Design review of a minibinder against a Nostoc thioesterase family protein

The target is a thioesterase family protein from an unclassified Nostoc.

Target sequence: MEKFFDTSIELQIKTYDIDFAGVVSNIVYVRWLEDLRLAMLAKHYPLNDQLNQGLAPAIVQTRIDYKKALSLFDRIYGRIWVSDIQKIKVVINFEILHNQEVAAFAEQTGLFVELTRKRPVAIPDDLKAKYETWLTK

Starting binder sequence: MSNRFTTPYIPPYILQTEEIGIFTAEEVIDLIRENVDDEEMAEDLIELVRELAEQNGGDPLFEVGR

Computed backbone of the complex, before any changes:
């Protein structure tokens, strides 16, 4: 099923990601969400262009629902997409996949900050326009 | 069996405050009303805080930090 800004990358589990129980530590999943956001932005809404406009995204909520433990030799993929855009917020959804099964779901809520005064602003008009165009197809 | 991690974490500059700490949703809303002078943005932020609270069981603690 196609999603807005839908992006997938292979993720790598490193030896230092493994806790004493032999599974991926929960904090590693948070880093993977950042990696996925960077990949999505690079493909669909480049961060450098936002910074040139004096804007930066900020995350104000992270939710991770851990379904299955992951181990050092597991081959995993991350999937990220934008599920909602409102006046001041964007909602981002994530799946961490192993053998086509969901090992974790995640959701982040973000907004944009104007950098000169560090104030929240409404979602940029060009991002809203991209989302509205996508909804009509 | 699912395990959950959830944390409403708000940088103080989004609330236009220098306060840091752990706050209830009502306390965060009070900070917005005290510090955000753009009335339309204040209303939008209050609505966001209420939505985040509902998503987190109705009365979560919010971390406001740097």
């Amino acid at each position: 099923m196609e999603k807005f800004f839908d992006t997938s990358i292979e993720l790598q589990i490193k030896t230092y990601d493994i806790d004493f129980a032999g599974v991926v530590s929960n904090i590693v999943y948070v880093r993977w969400l950042e990696d996925l956001r960077l990949a999505m932005l690079a493909k669909h809404y480049p961060l450098n262009d936002q910074l040139n406009q004096g804007l930066a995204p900020a995350i104000v909520q992270t939710r991770i629902d851990y379904k299955k433990a992951l181990s050092l030799f597991d081959r995993i993929y991350g999937r990220i997409w934008v599920s909602d855009i409102q006046k001041i917020k964007v909602v981002i959804n994530f799946e961490i996949l192993h053998n086509q099964e969901v090992a974790a779901f995640a959701e982040q809520t973000g907004l944009f900050v104007e950098l000169t005064r560090k104030r929240p602003v409404a979602i940029p008009d060009d991002l809203k326009a991209k989302y509205e165009t996508w909804l009509t197809k | 069996m699912s395990n959950r991690f959830t944390t409403p974490y708000i940088p103080p500059y989004i609330l236009q405050t220098e306060e840091i700490g752990i706050f209830t949703a009502e306390e965060v809303i009070d900070l917005i009303r005290e510090n955000v002078d753009d009335e339309e943005m204040a209303e939008d932020l209050i609505e966001l805080v209420r939505e985040l609270a509902e998503q987190n069981g109705g009365d979560p603690l919010f971390e406001v930090g740097r």

Every structure and outcome described here comes from computational prediction, and no affinity has been measured.

The first step makes the mutations M1Q, T7Q and E39P, and predicted binding is enhanced. Binder positions 1 and 39 have no lasting contact with the target before or after. Position 7, in the binder's first strand, keeps its backbone hydrogen bond to target T62, and binder R4 gains a salt bridge to target D65. Proline often suits the start of a helix, so P39 may steady the binder's second helix, but no mutation can be credited alone. This variant becomes the working design.

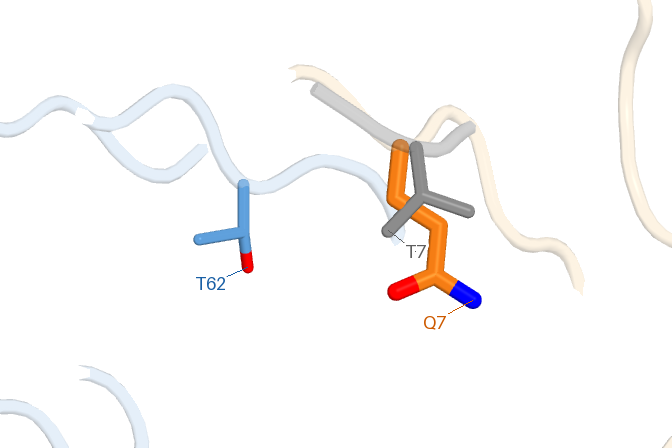
T7Q beside target T62, with the old side chain in gray, the new one in orange and target residues in blue. Only one of the repeated predictions is pictured each time, with dashes for its possible hydrogen bonds; only those that persist from model to model count as bonds in the text.

Following P12A and L31K, the binder is predicted to bind more strongly. Neither loop position 12 nor position 31, in the first helix, engages the target with either side chain, and binder I14 loses its contact with target L111. The contacts do not explain the gain, which may arise within the binder's own fold. Both mutations join the working design.

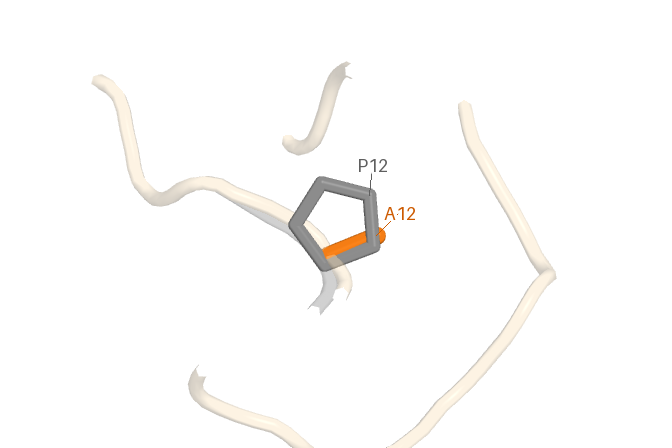
P12A, with no target residue near enough to be drawn.

For the binder carrying Q16K and Q55R, predicted association is strongly disfavored relative to the working design. Binder Q16, in a loop, rests against target R119, whereas lysine hardly reaches it. In the second helix, R55 gives up glutamine's hydrogen bond to target Q61 for a salt bridge to E107 and a hydrogen bond to T109, but comes close to target K89. Binder N3 and R4 also lose their bonds to target Y66 and D65. Adding positive charge beside basic target residues may cost more than the new bonds return. Neither mutation is kept.

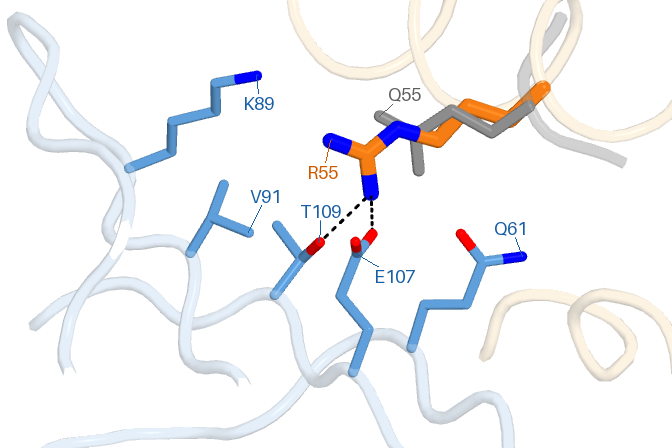
Q55R with target Q61, K89, V91, E107 and T109.

The next step evaluates N3R, M41I and E63Y, and this binder is expected to bind more weakly than the working design. Binder R3 keeps the backbone pairing with target Y66 and adds a hydrogen bond to target N26. In the second helix, I41 meets target I88, P120 and V121, as methionine does, while position 63 stays out of contact. Nearby, binder F5, I14 and L48 lose target Y66, V113 and I88 respectively, although I14 picks up L111. Poorer packing may explain the decline, but its source is unresolved and the mutations are dropped.

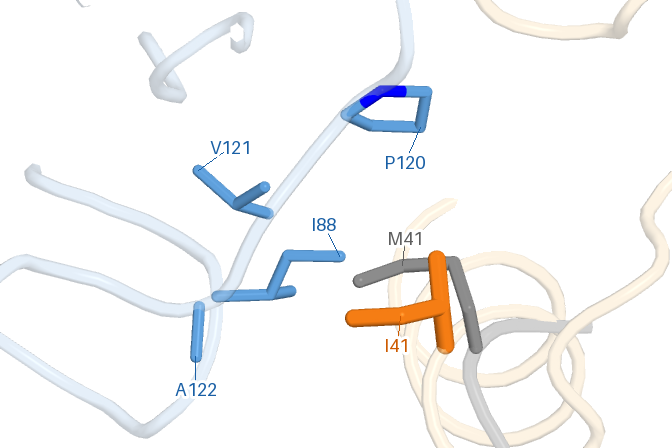
M41I with target I88, P120, V121 and A122.

With A12S and D44L, the modelled complex seems about as tightly bound. Binder position 12 still makes no contact. In the second helix, L44 lies against target K87 and I88 as aspartate does, but cannot form its salt bridge to K87. That bridge appears dispensable here, perhaps because leucine's nonpolar surface compensates. The working design stays unchanged.

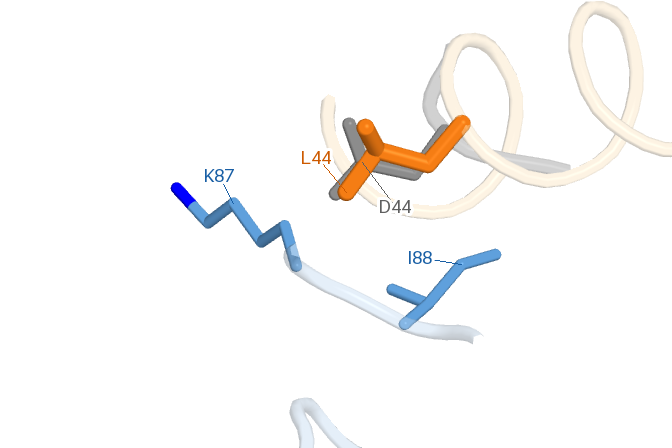
D44L with target K87 and I88.

The mutant combining Q16K, L52M and Q55R shows diminished predicted binding. Binder K16 only grazes target R117 and R119, and binder D37 loses its salt bridge to R119. M52, in the second helix, shifts from target Q61 and T109 to V60 and Q61. R55 again trades the Q61 hydrogen bond for a bridge to E107, now near both R63 and K89 of the target. The decline is milder than with Q16K and Q55R alone and again fits charge repulsion, though it does not show which is responsible. All three mutations are set aside.

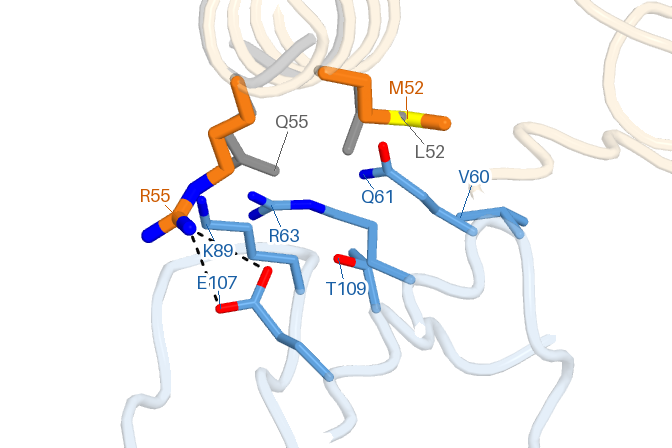
Q55R and L52M with target V60, Q61, R63, K89, E107 and T109.

Following Q7S, I14V and M41L, the binder is predicted to bind more weakly. Binder S7 keeps the backbone bond to target T62. In the loop after the first strand, the smaller V14 touches target L111 in place of V113 and P120, while L41 retains P120 but loses I88 and V121. Binder Q16 gains a hydrogen bond to the backbone of target K118. Thinner coverage of this hydrophobic patch is a plausible cause, and the variant is discarded.

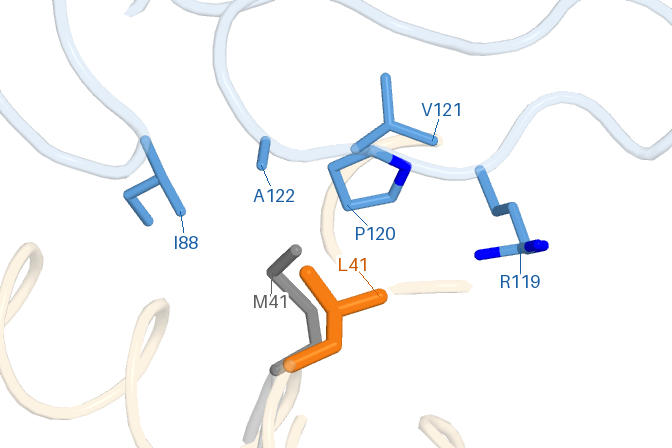
M41L with target I88, R119, P120, V121 and A122.

For the binder carrying P11W, predicted association is heavily disfavored. Proline, in the first strand, scarcely meets target V60, whereas tryptophan lies against it and hydrogen bonds to its backbone. However, the strand pairing slips: binder Q1 replaces N3 opposite target Y66, and N3 replaces F5 opposite target I64. The bridge from binder R4 to target D65 also disappears. The bulky ring seems to gain its local contact at the expense of the strand's alignment, so P11 stays.

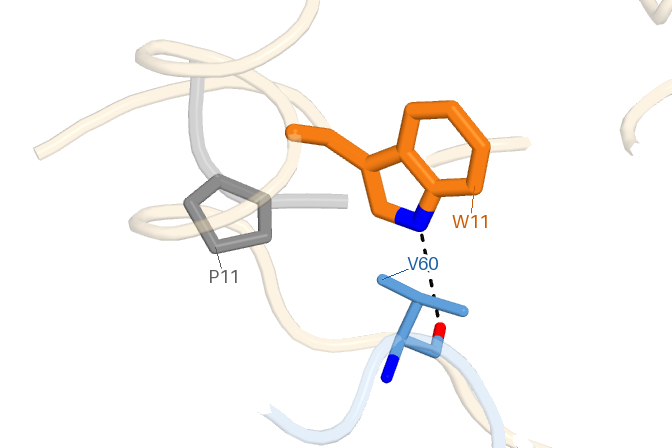
P11W beside target V60.

Next come R4L and Y13F, and this binder is expected to bind about as strongly as the working design. Binder R4 bridges to target D65 but also sits near the positive R63; leucine removes both effects and simply rests against D65. In the loop, F13 keeps tyrosine's contacts with target V113 and K118, suggesting that the hydroxyl adds little. Binder F5 loses touch with target T62. Neither mutation is adopted.

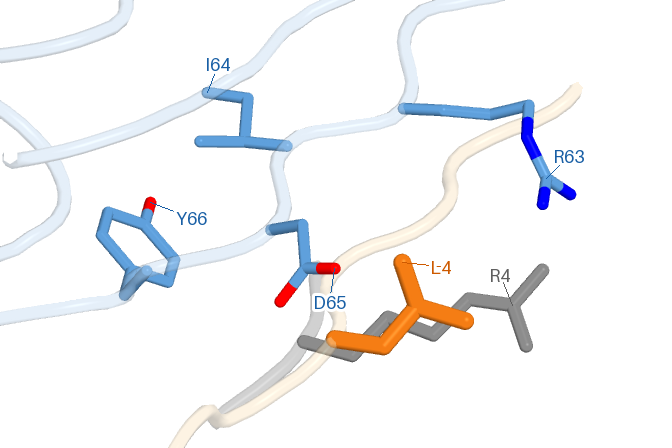
R4L with target R63, I64, D65 and Y66.

With L45F, the modelled complex seems much more loosely bound. Leucine, in the binder's second helix, contacts target P120, and phenylalanine reaches both P120 and L111. Binder Q1 also gains a hydrogen bond to target N26. These additions do not account for the loss; the rigid ring may be too large for the helix to sit comfortably. L45 is retained.

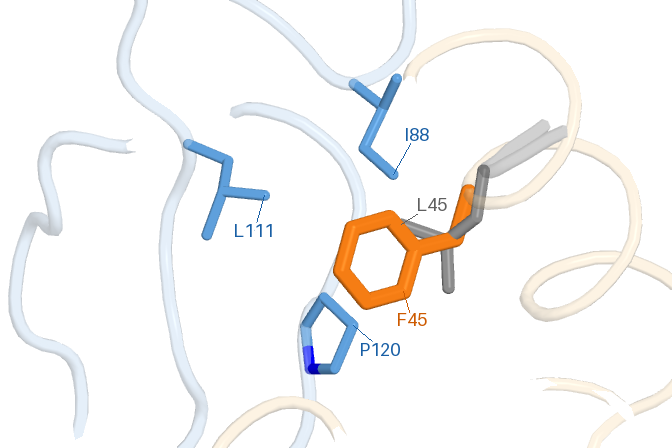
L45F with target I88, L111 and P120.

The N56H mutant shows diminished predicted binding. Asparagine, in the loop after the binder's second helix, hydrogen bonds to target Q61, while histidine only brushes it. Since this is the sole mutation, the lost bond is the likely reason: the ring presumably cannot place its polar atoms where the small amide does. N56 stays.

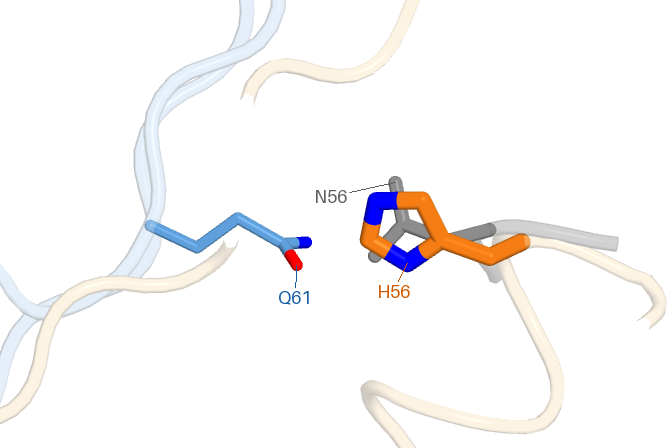
N56H beside target Q61.

Following R4I, the binder is predicted to bind about as strongly as before. Like leucine, isoleucine at binder position 4 leans on target D65 without a salt bridge. Arginine's attraction to D65 may be roughly offset by repulsion from target R63, which would explain why both neutral replacements are tolerated. The working design keeps R4.

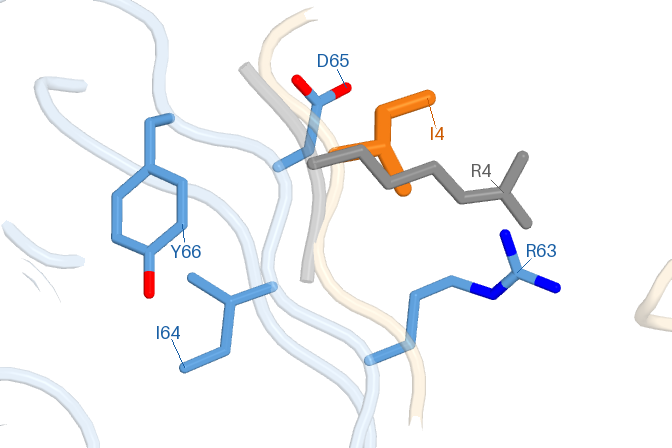
R4I with target R63, I64, D65 and Y66.

For the binder carrying T6I and I14W, predicted association is markedly disfavored relative to the working design. Binder W14 keeps target V113 and P120 and spreads over A58, V60 and L111. In the first strand, I6 replaces threonine's glancing contacts with packing and a backbone bond to target T62. Binder R4 now pairs with target I64 and loses its bridge to D65, and N3 no longer pairs with Y66. As with P11W, an altered strand alignment may outweigh the extra contact, though either mutation could cause it. Both are dropped.

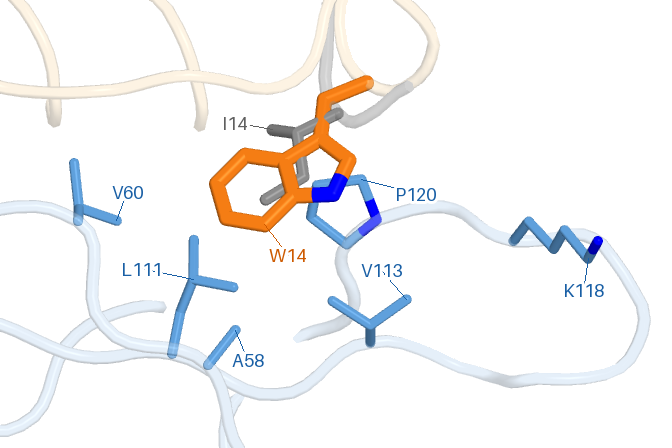
I14W with target A58, V60, L111, V113, K118 and P120.

The next step evaluates E51D, and the computed binding is on par with that of the working design. From the binder's second helix, either acid forms a salt bridge to target K89, whose flexible side chain can probably adjust to the shorter partner. E51 remains.

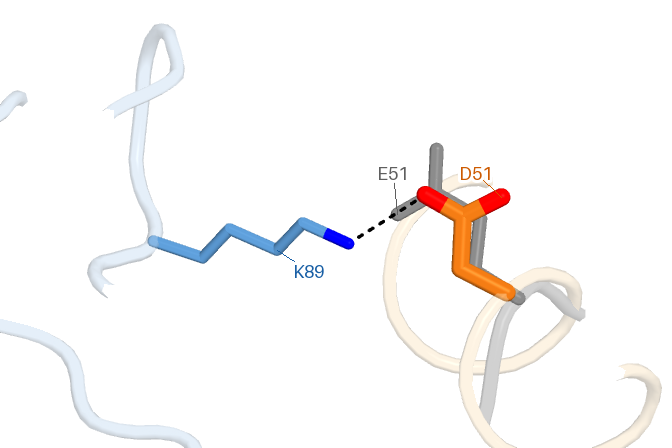
E51D beside target K89.

With P8L, the modelled complex seems much more tightly bound. Proline at this position in the first strand makes only marginal contact with target V60 and Q61. Leucine settles against Q61, and binder F5 gains contact with target V30. Proline lacks a backbone NH and fits poorly within a regular strand, so replacing it may improve the pairing geometry as well as the packing. P8L enters the working design.

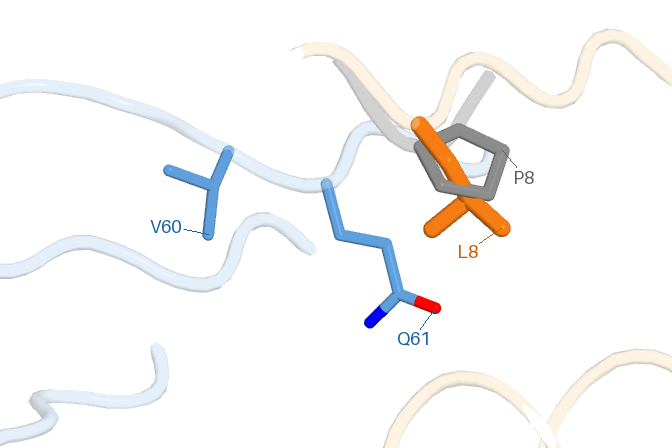
P8L with target V60 and Q61.

The D37E mutant shows essentially preserved predicted binding. Aspartate, in the loop before the binder's second helix, bridges to target R119, while the longer glutamate makes only faint contact. Binder I14 gains target L111. Either that compensates or the bridge contributes little, and D37 is kept.

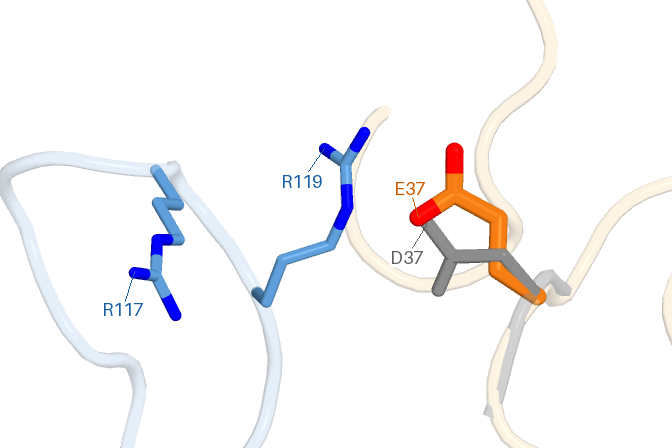
D37E with target R117 and R119.

Following Q16N, D44R and L45H, the binder is predicted to bind far more weakly. The shorter N16 loses target R119. Binder R44 still touches target K87 and I88, but turns an attraction to K87 into a like-charge encounter. H45 puts a polar ring against target I88, P120 and V121. Binder N35 and V36 gain contacts with target R119 and P120, while M41 shifts from P120 to A122 and L52 loses T109. Charge reversal and polarity in a hydrophobic patch are both plausible causes, and none of the mutations is kept.

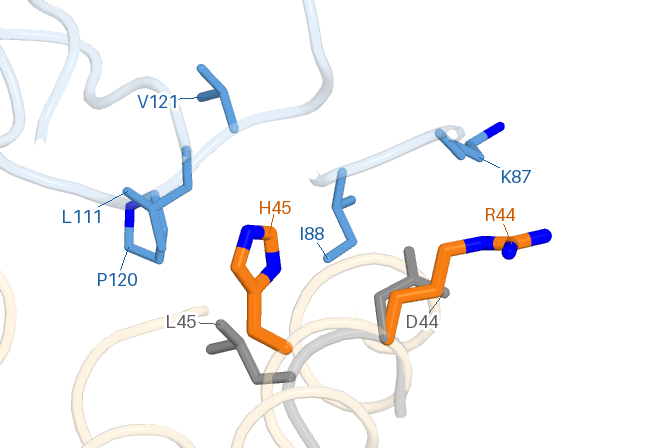
L45H and D44R with target K87, I88, L111, P120 and V121.

For the binder carrying E51N, predicted association is on par with the working design. The neutral asparagine loses the salt bridge and barely reaches target K89. Together with E51D, this suggests that the bridge matters little, as is common for solvent-exposed ion pairs. The mutation is not adopted.

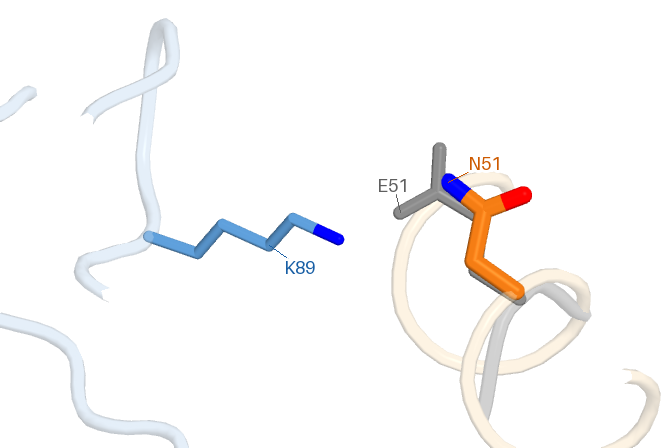
E51N beside target K89.

The best design overall carries M1Q, T7Q, P8L, P12A, L31K and E39P. It is predicted to bind far better than the starting binder, and its interface is modelled with confidence.

Final binder sequence: QSNRFTQLYIPAYILQTEEIGIFTAEEVIDKIRENVDDPEMAEDLIELVRELAEQNGGDPLFEVGR

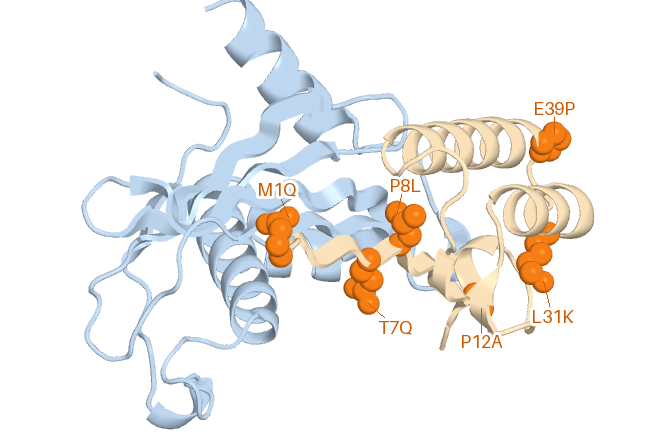
The whole final complex, with the target in pale blue, the binder in pale orange and the side chains that differ from the start as orange spheres.

Against this target, the predictions favor a binder strand paired along target V60 to Y66 through the backbones of binder N3, F5, Q7 and Y9. F5, never varied here, covers target V30, T62, I64 and Y66. Leucine in place of proline at binder position 8, against target Q61, gives the clearest predicted gain, while position 4 accepts arginine, leucine or isoleucine. The variants with tryptophan at 11 or 14, in which the pairing shifts, are strongly disfavored.

The predictions also favor moderately sized hydrophobic side chains over target I88, V113, P120 and V121, supplied by binder I14, M41, L45 and L48, with an aromatic ring at 13 and L52 nearby on target Q61 and T109. Phenylalanine at 45 is disfavored, as are the combinations that replace I14, M41 or L45. Target Q61 is best served by amides, with N56 directly supported and Q55 less certainly. The salt bridges from binder positions 4, 37, 44 and 51 each appear expendable, but the predictions argue against adding positive charge at 16, 44 or 55, facing target R119, K87 and K89, although those mutations appear only in combination.